# A nanobody against a mycobacterial dodecin domain-containing protein

The starting design was a 122-residue nanobody that sat across a helix, a loop and a strand of a dodecin domain-containing protein from Mycobacterium. All structures and outcomes described here were computed from predicted complexes and their interfaces, not measured.

Target sequence: MADQPEVRSDKITVPQRMDANHVRALAMQKAQHKVRRGHRVADLQLGDSTPAGGDDVQWSFTYRVV

Starting nanobody: QWQLVESGGGLVQAGGSLRLSCTASGFSVSDHSFGWYRQTAGNEREWVAFIDIGGSTNYADSVKGRFTISRDNAKNTVYLQMNSLKPEDTAVYYCATFVISPNPNSDVITYWGQGTPVTVSS

Structure prediction before any mutation:
């Protein structure tokens, strides 16, 4: 069976430069809040980071819903 | 109501050691990830060390092998053990935790301590 899991893209703004593993943990939590009950986030991948004003840093990320 | 208080900073000779403490009130350190950060005048705060809920750790390259982050759930405290200190480690050290905001206008609520100054003399 050919199956195409739902891939989503999102962004998270954190208040300063942070360890990428800490940003990934926060991104996972943000994504979990958006996924329907009974589904979960898989394969979360951090992308690029960019300055977002002041000390803020915005990170892109993708994940699958399974 | 959530508060973080750092302590243990001071003046130390190069090559020496200090142990910083970050004591939480209003919540349990076992439920959160924590970071240590440091800042010199005129610069942004620099990440130093991270510990996740499961106890996995990571460190900035400049401190790997010298600094260790740990957690004591019974004392509700996160530690930074700093060994082999260098003058370049001189900074105000902050502990922090970050949580996802329920407010749609921001992603993260930040909890910082007041900071504890560390001076490493040559």
């Amino acid at each position: 069976m050919a199956d195409q899991p739902e891939v989503r893209s999102d962004k998270i703004t954190v208040p300063q430069r942070m360890d990428a593993n800490h940003v990934r943990a926060l991104a996972m939590q943000k994504a979990q809040h958006k996924v329907r009950r009974g589904h979960r986030v898989a394969d979360l991948q951090l992308g690029d980071s960019t300055p977002a004003g002041g000390d803020d840093v915005q990170w892109s990320f993708t994940y699958r819903v399974v | 109501q959530w508060q973080l208080v750092e302590s243990g900073g001071g003046l130390v000779q190069a090559g020496g050691s200090l142990r910083l403490s970050c004591t939480a009130s209003g919540f349990s350190v076992s439920d959160h990830s924590f970071g240590w950060y440091r800042q010199t005048a005129g610069n942004e705060r620099e990440w130093v060390a991270f510990i996740d809920i499961g106890g996995s750790t990571n460190y900035a390259d400049s401190v790997k092998g010298r600094f260790t982050i740990s957690r004591d759930n019974a004392k509700n405290t996160v530690y930074l053990q700093m060994n082999s200190l260098k003058p370049e480690d001189t900074a105000v050290y902050y502990c922090a935790t970050f949580v996802i905001s329920p407010n749609p206008n921001s992603d993260v609520i930040t909890y910082w301590g007041q900071g504890t100054p560390v001076t490493v003399s040559s």

Residues are numbered sequentially along each chain, not by an antibody scheme.

From the binder's CDR3, Phe98 lay against target Pro15, Met18, His22 and Leu26, while Ile100 met Leu26, Gln29, Lys30 and His33. Binder Val108 rested on Pro15. Its neighbour Asp107 touched target Ile12, hydrogen-bonded to the Thr13 backbone and formed a salt bridge with Lys30.

In CDR2, Phe50 covered target Asn21 and His22, and Asn58 hydrogen-bonded to Asp19. Framework residues Tyr37 and Trp112 met target Gln16, while Trp47 met Asp19. Framework Glu44 paired with target Arg17, close to the like charge of Asp55.

Each step changed the binder and was compared with the reference, the best design up to that point.

## CDR3 along the helix and strand

Ile100→Thr with Val108→Gly ranked far worse than the starting design. The variant could not be placed reliably, so its contacts were unknown. Threonine brought a hydroxyl to a position beside target Leu26, and glycine removed the side chain that had covered Pro15. Either change could have cost nonpolar packing.

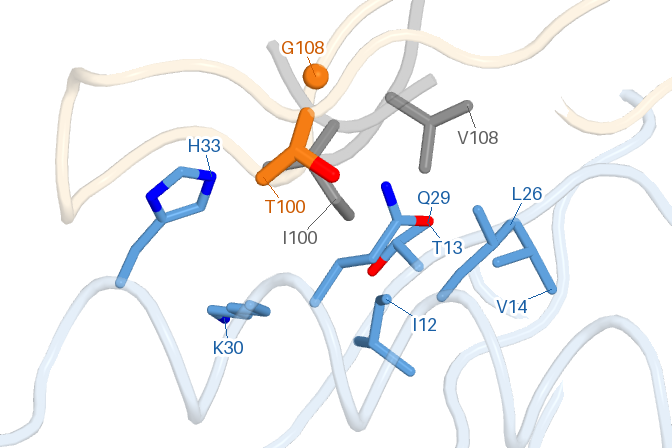
Ile100→Thr and Val108→Gly, with old side chains gray, new ones orange, and target residues including Ile12, Leu26 and Lys30 blue. The close-ups each come from a single predicted structure, whose polar contacts are dashed; the description keeps to bonds found in a majority of the models.

Phe98→Leu with Ile100→Val was less likely to bind, by the model. No dependable pose emerged. Both changes kept hydrophobic character but reduced size, so the pair may have underfilled the target surface running from Met18 past Leu26 to His33.

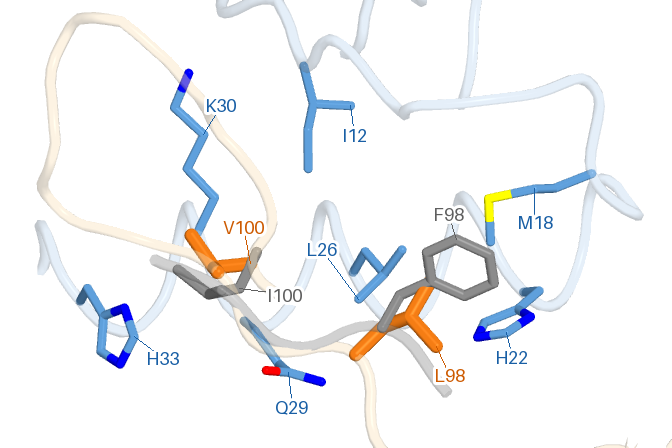
Phe98→Leu and Ile100→Val beside target Met18, His22, Leu26 and His33.

The next step, Asp107→Glu with Val108→Met, gave a design expected to be a weaker binder. Its placement was uncertain. Glutamate kept the negative charge, but its extra methylene may have made it hard to reach both target Thr13 and Lys30. Methionine likewise put a longer, more flexible chain where valine had met Pro15.

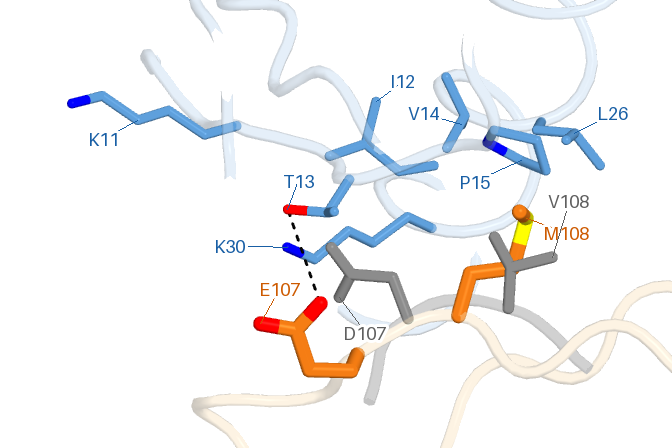
Asp107→Glu and Val108→Met near target Ile12, Thr13, Pro15 and Lys30.

## Around target His22 and Leu26

Phe50→His with Asp107→Ile ranked worse. The model found no convincing arrangement for the complex. Histidine offered target Asn21 and His22 a smaller, more polar ring, while isoleucine could supply neither the hydrogen bond to Thr13 nor the salt bridge to Lys30. The two effects could not be separated.

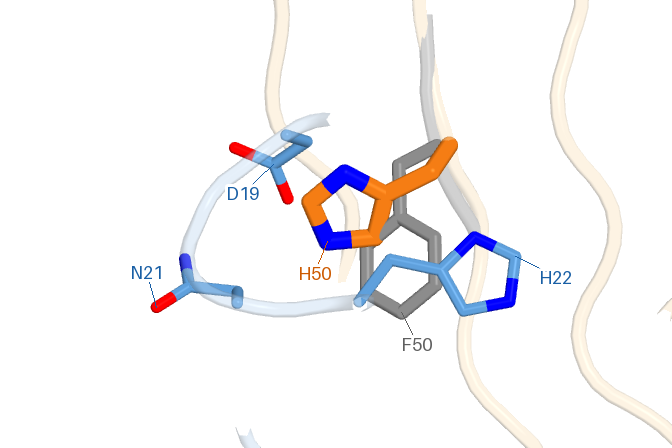
Phe50→His, laid onto the earlier design's pose, beside target Asp19, Asn21 and His22.

Combining Phe50→Tyr with Ile100→Asp made the nanobody far less likely to bind, by the model. Its new contacts could not be trusted. Tyrosine added a hydroxyl to the ring near target Asn21, and aspartate put a charge where isoleucine had covered Leu26. Stripping water from a carboxylate is costly, and nearby Lys30 may not have compensated.

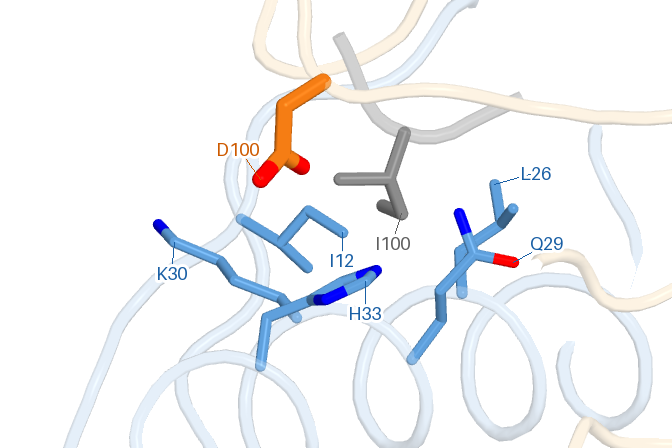
Ile100→Asp among target Leu26, Gln29, Lys30 and His33.

Phe50→Asp with Thr110→Arg was expected to be a much weaker binder. No clear pose was obtained. Aspartate removed the ring from target Asn21 and His22 and may have been repelled by Asp19. Binder Thr110 had only grazed Pro15, which said little about how a long, charged arginine would fit.

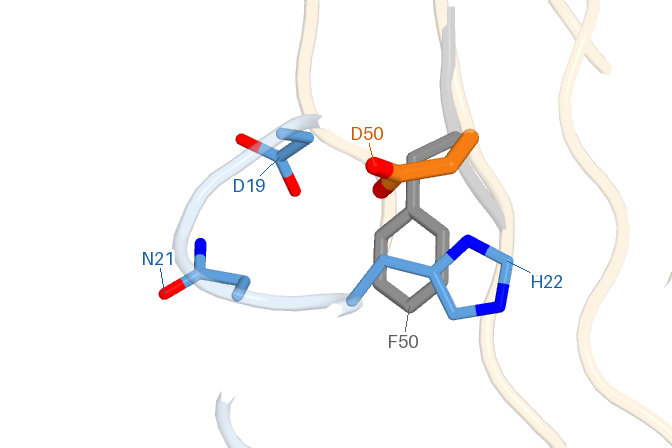
Phe50→Asp, overlaid on the earlier design's pose, with target Asp19, Asn21 and His22.

With Ser33→Leu and Ile100→Phe, the design ranked worse. Binder Ser33 had just reached target His22, whereas Ile100 had already been well seated on the helix. Both replacements added bulk, so crowding was plausible, although the pose was too uncertain to show it.

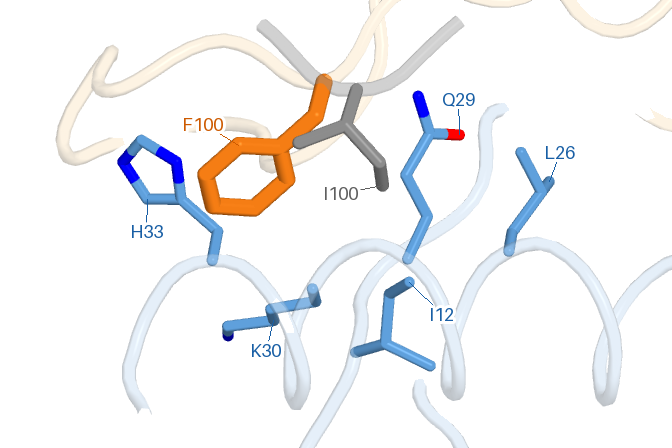
Ile100→Phe beside target Ile12, Leu26, Gln29 and Lys30.

Phe50→Asn with Asn58→Leu ranked far worse. The complex had no reliable geometry, but the changes disturbed adjacent contacts. Asparagine offered much less surface to target Asn21 and His22, and a leucine side chain could not hydrogen-bond to Asp19.

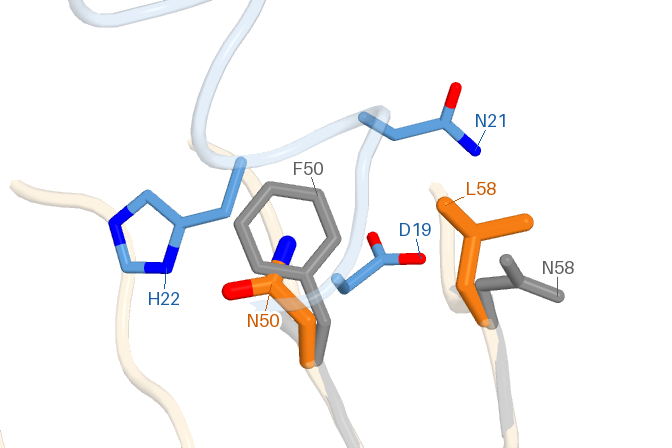
Phe50→Asn and Asn58→Leu, laid onto the earlier design's pose, near target Asp19, Asn21 and His22.

Gly35→Tyr with Phe98→Gln was also far less likely to bind, by the model. Its position on the target was unresolved. Glutamine replaced the ring against Met18 and Leu26 with a polar amide, while tyrosine may have lacked room where glycine had skimmed His22. The starting design remained the reference.

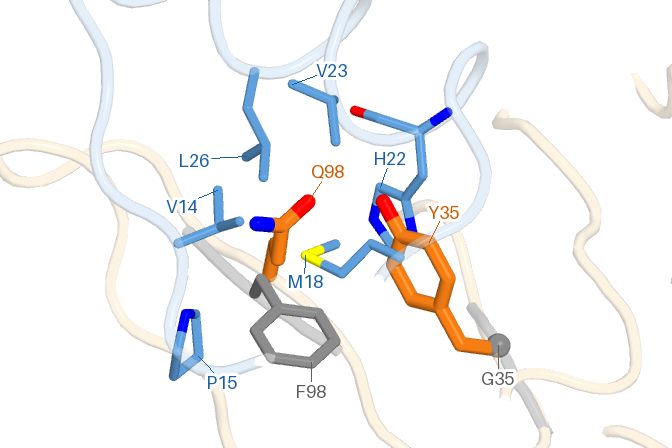
Gly35→Tyr and Phe98→Gln, overlaid on the earlier design's pose, with target Pro15, Met18, His22 and Leu26.

Phe98→Tyr with Ile100→Val ranked about level with the reference and was not kept. Tyrosine retained target Met18 and His22 but lost Pro15 and Leu26. Valine held Leu26, Gln29 and Lys30, giving up His33. An aromatic ring and a branched hydrophobic side chain apparently preserved enough of the original fit.

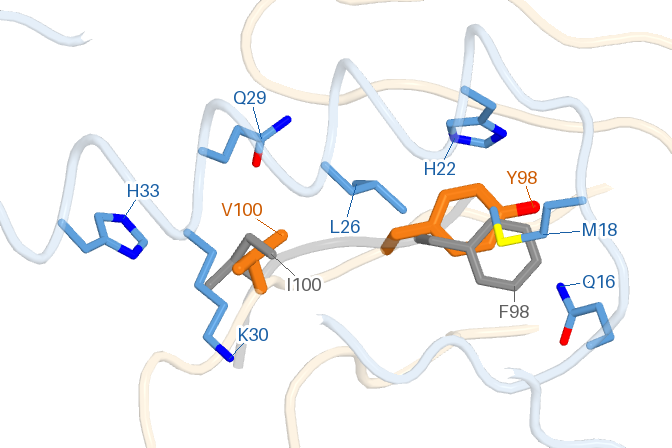
Phe98→Tyr and Ile100→Val against target Met18, His22, Leu26 and Lys30.

## The CDR loops across the helix face

Gly54→Trp with Ser106→Arg was more likely to bind, by the model. Neither original residue had made a steady contact. Trp54 now lay against target Ala25, Met28 and Gln29, while Arg106 still found no lasting partner. Elsewhere, binder Tyr37 lost its contact with Gln16, and binder Asn58 its hydrogen bond to Asp19.

The broad indole covering a largely nonpolar patch of helix was the likeliest explanation, although the step did not isolate it. Both changes passed into the new reference.

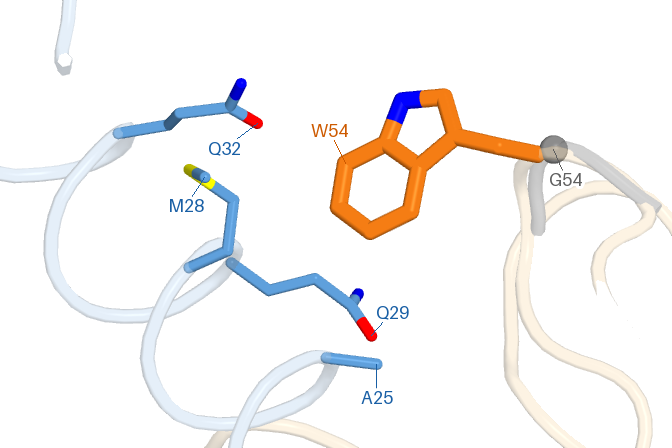
Gly54→Trp, with the old binder laid onto the new pose, beside target Ala25, Met28 and Gln29.

Phe50→Val with Asp107→Ser left the ranking essentially unchanged. Valine still touched target Asn21 and His22. Serine rested against Thr13, without the hydrogen bond or the Lys30 salt bridge. The pose shifted: binder His32 and the backbone of binder Ser33 hydrogen-bonded to target Gln29, Ser33 met Ala25, and Ile100 left target His33. The new contacts may have offset the losses, but neither change was retained.

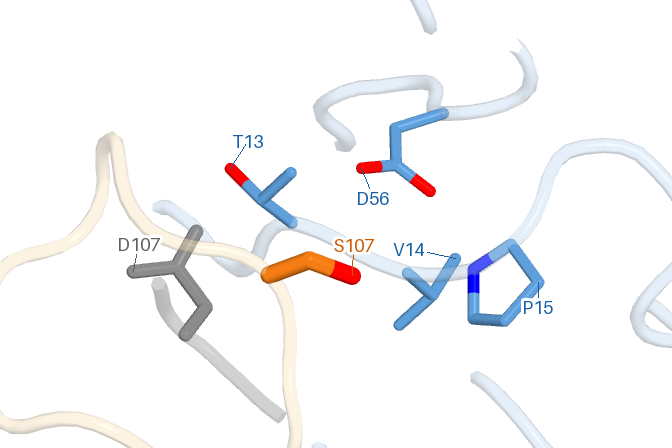
Asp107→Ser, with the old binder laid onto the new pose, near target Thr13, Pro15 and Asp56.

Phe50→Gln with Asp52→Trp was expected to give a far weaker binder. The model could not settle on a pose. Binder Asp52 had already touched target Ala25, so a second tryptophan near Trp54 may have overcrowded that patch. Glutamine also exchanged the ring over His22 for a flexible, polar chain.

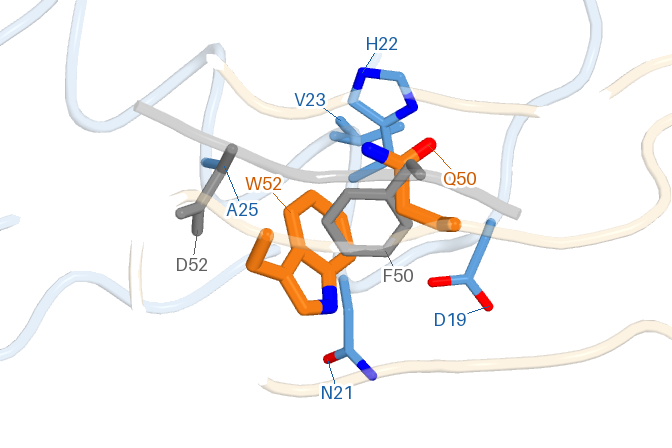
Phe50→Gln and Asp52→Trp beside target Asp19, Asn21, His22 and Ala25.

Phe34→His with Ile100→Val ranked better, and both changes entered the reference. Histidine, like the phenylalanine before it, only brushed target His22. Valine kept Leu26, Gln29 and Lys30 but no longer reached His33. These contacts did not explain the gain. Nor could valine simply take the credit, having appeared earlier in one worse pair and one level pair.

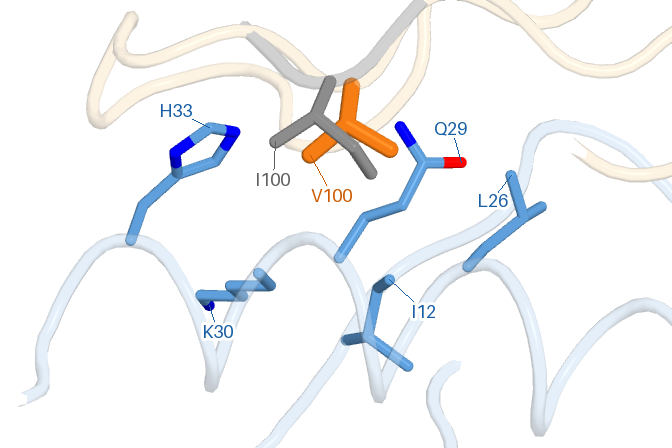
Ile100→Val among target Leu26, Gln29, Lys30 and His33.

## The target loop and adjoining strand

Phe50→Tyr with Phe98→Tyr was less likely to bind, by the model, than this new reference. Tyr50 kept the contacts that Phe50 now made with target Asp19, Asn21 and His22, and added hydrogen bonds to Asp19 and the His22 backbone. Tyr98 held Met18 and His22 but lost Leu26.

Interfacial hydrogen bonds replace bonds to water, so the new ones may have gained little. Tyr98 had also lost Leu26 in an earlier, level step, which left the cause of the decline uncertain.

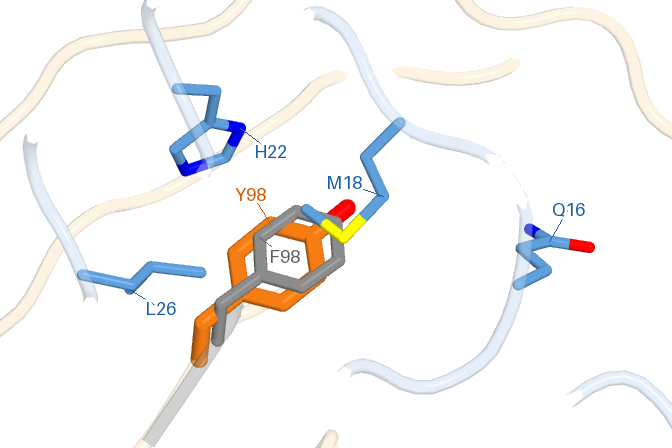
Phe98→Tyr beside target Gln16, Met18, His22 and Leu26.

Phe50→Gly with Val108→Glu ranked far worse. No trustworthy pose remained. In the reference, Val108 sat among target Ile12, Pro15 and Leu26, a nonpolar setting probably ill suited to a carboxylate. Glycine, meanwhile, left no side chain to cover Asp19, Asn21 and His22.

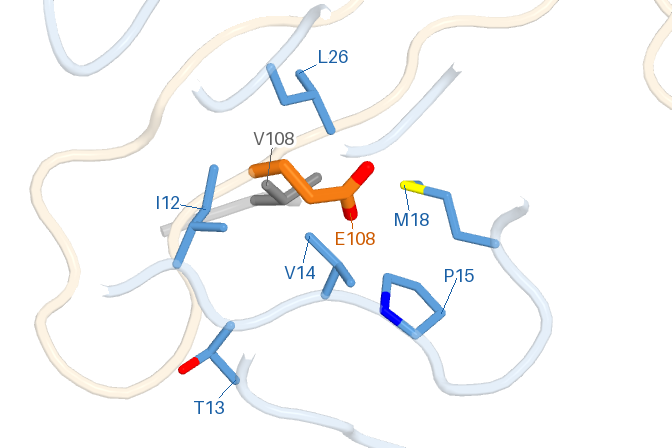
Val108→Glu among target Ile12, Pro15, Met18 and Leu26.

Asp31→Glu with Asp107→Arg produced a design expected to be a weaker binder. Binder position 31 stayed at the fringe of target Gln29. Arg107 touched Thr13 and formed a salt bridge with target Asp56, but gave up aspartate's hydrogen bond and its contacts with Ile12 and Lys30.

Binder Pro102 gained target His33, and Val108 made a backbone-to-backbone hydrogen bond with Thr13. However, binder Ser33 and Trp54 lost His22 and Ala25, respectively. The new interactions apparently did not repay those surrendered.

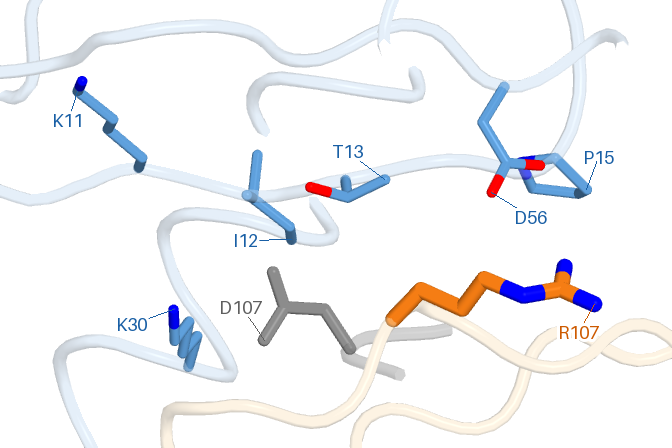
Asp107→Arg near target Ile12, Thr13, Lys30 and Asp56.

Val100→Phe with Val108→Leu ranked worse. Phenylalanine kept valine's contacts and also reached target Ile12. Leucine held Leu26 but traded Ile12 and Pro15 for Val14. Once more, binder Ser33 left His22 and Trp54 left Ala25, suggesting that extra bulk in CDR3 disturbed the seating of the other loops.

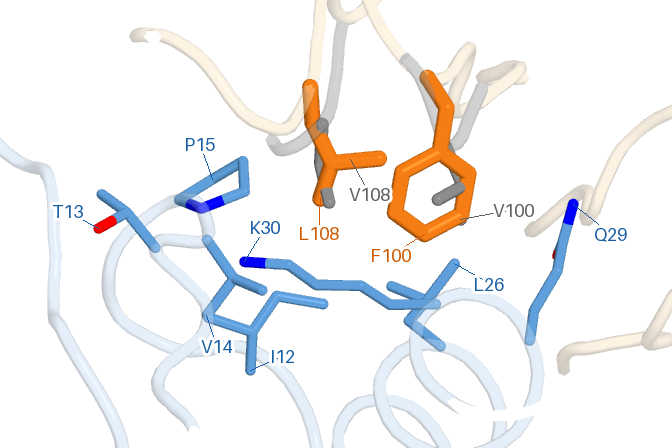
Val100→Phe and Val108→Leu beside target Ile12, Val14, Pro15 and Leu26.

## The interface as a whole

The best design carried Phe34→His, Gly54→Trp, Ile100→Val and Ser106→Arg. It ranked far better than the start, and its interface was predicted with moderate confidence.

Final nanobody: QWQLVESGGGLVQAGGSLRLSCTASGFSVSDHSHGWYRQTAGNEREWVAFIDIWGSTNYADSVKGRFTISRDNAKNTVYLQMNSLKPEDTAVYYCATFVVSPNPNRDVITYWGQGTPVTVSS

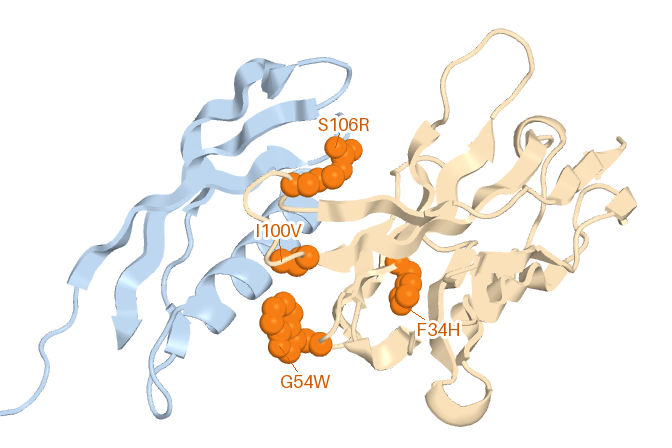
The whole final complex, with the target pale blue, the binder pale orange and side chains that differ from the start as orange spheres.

The predictions favored a binder that covered the target helix with closely fitted, mostly nonpolar side chains. Because changes came in pairs, each positional preference remained an inference. Aromatic rings suited three sites: Phe50 over target Asp19, Asn21 and His22; Phe98 against Met18, His22 and Leu26; and Trp54 on Ala25 and Met28. Compact, branched hydrophobic residues suited binder positions 100 and 108, around target Leu26.

Polar contacts complemented this packing. The short, acidic Asp107 linked the target's Thr13 backbone and Lys30, and binder Ser33 hydrogen-bonded to His22. Serine at 107 was tolerated alongside valine at 50, in a shifted pose. Binder Trp47, Asp52 and Ile53 added contacts with Asp19, Ala25 and Gln29, respectively.

The predictions disfavored pairs that put polar residues or glycine at binder positions 50 or 108, removed the ring at 98, made 100 polar, or added bulk at 52, 100, 107 or 108. Extra contacts alone were no guarantee: the model preferred a design that reached uncovered helix surface while keeping the central packing in place.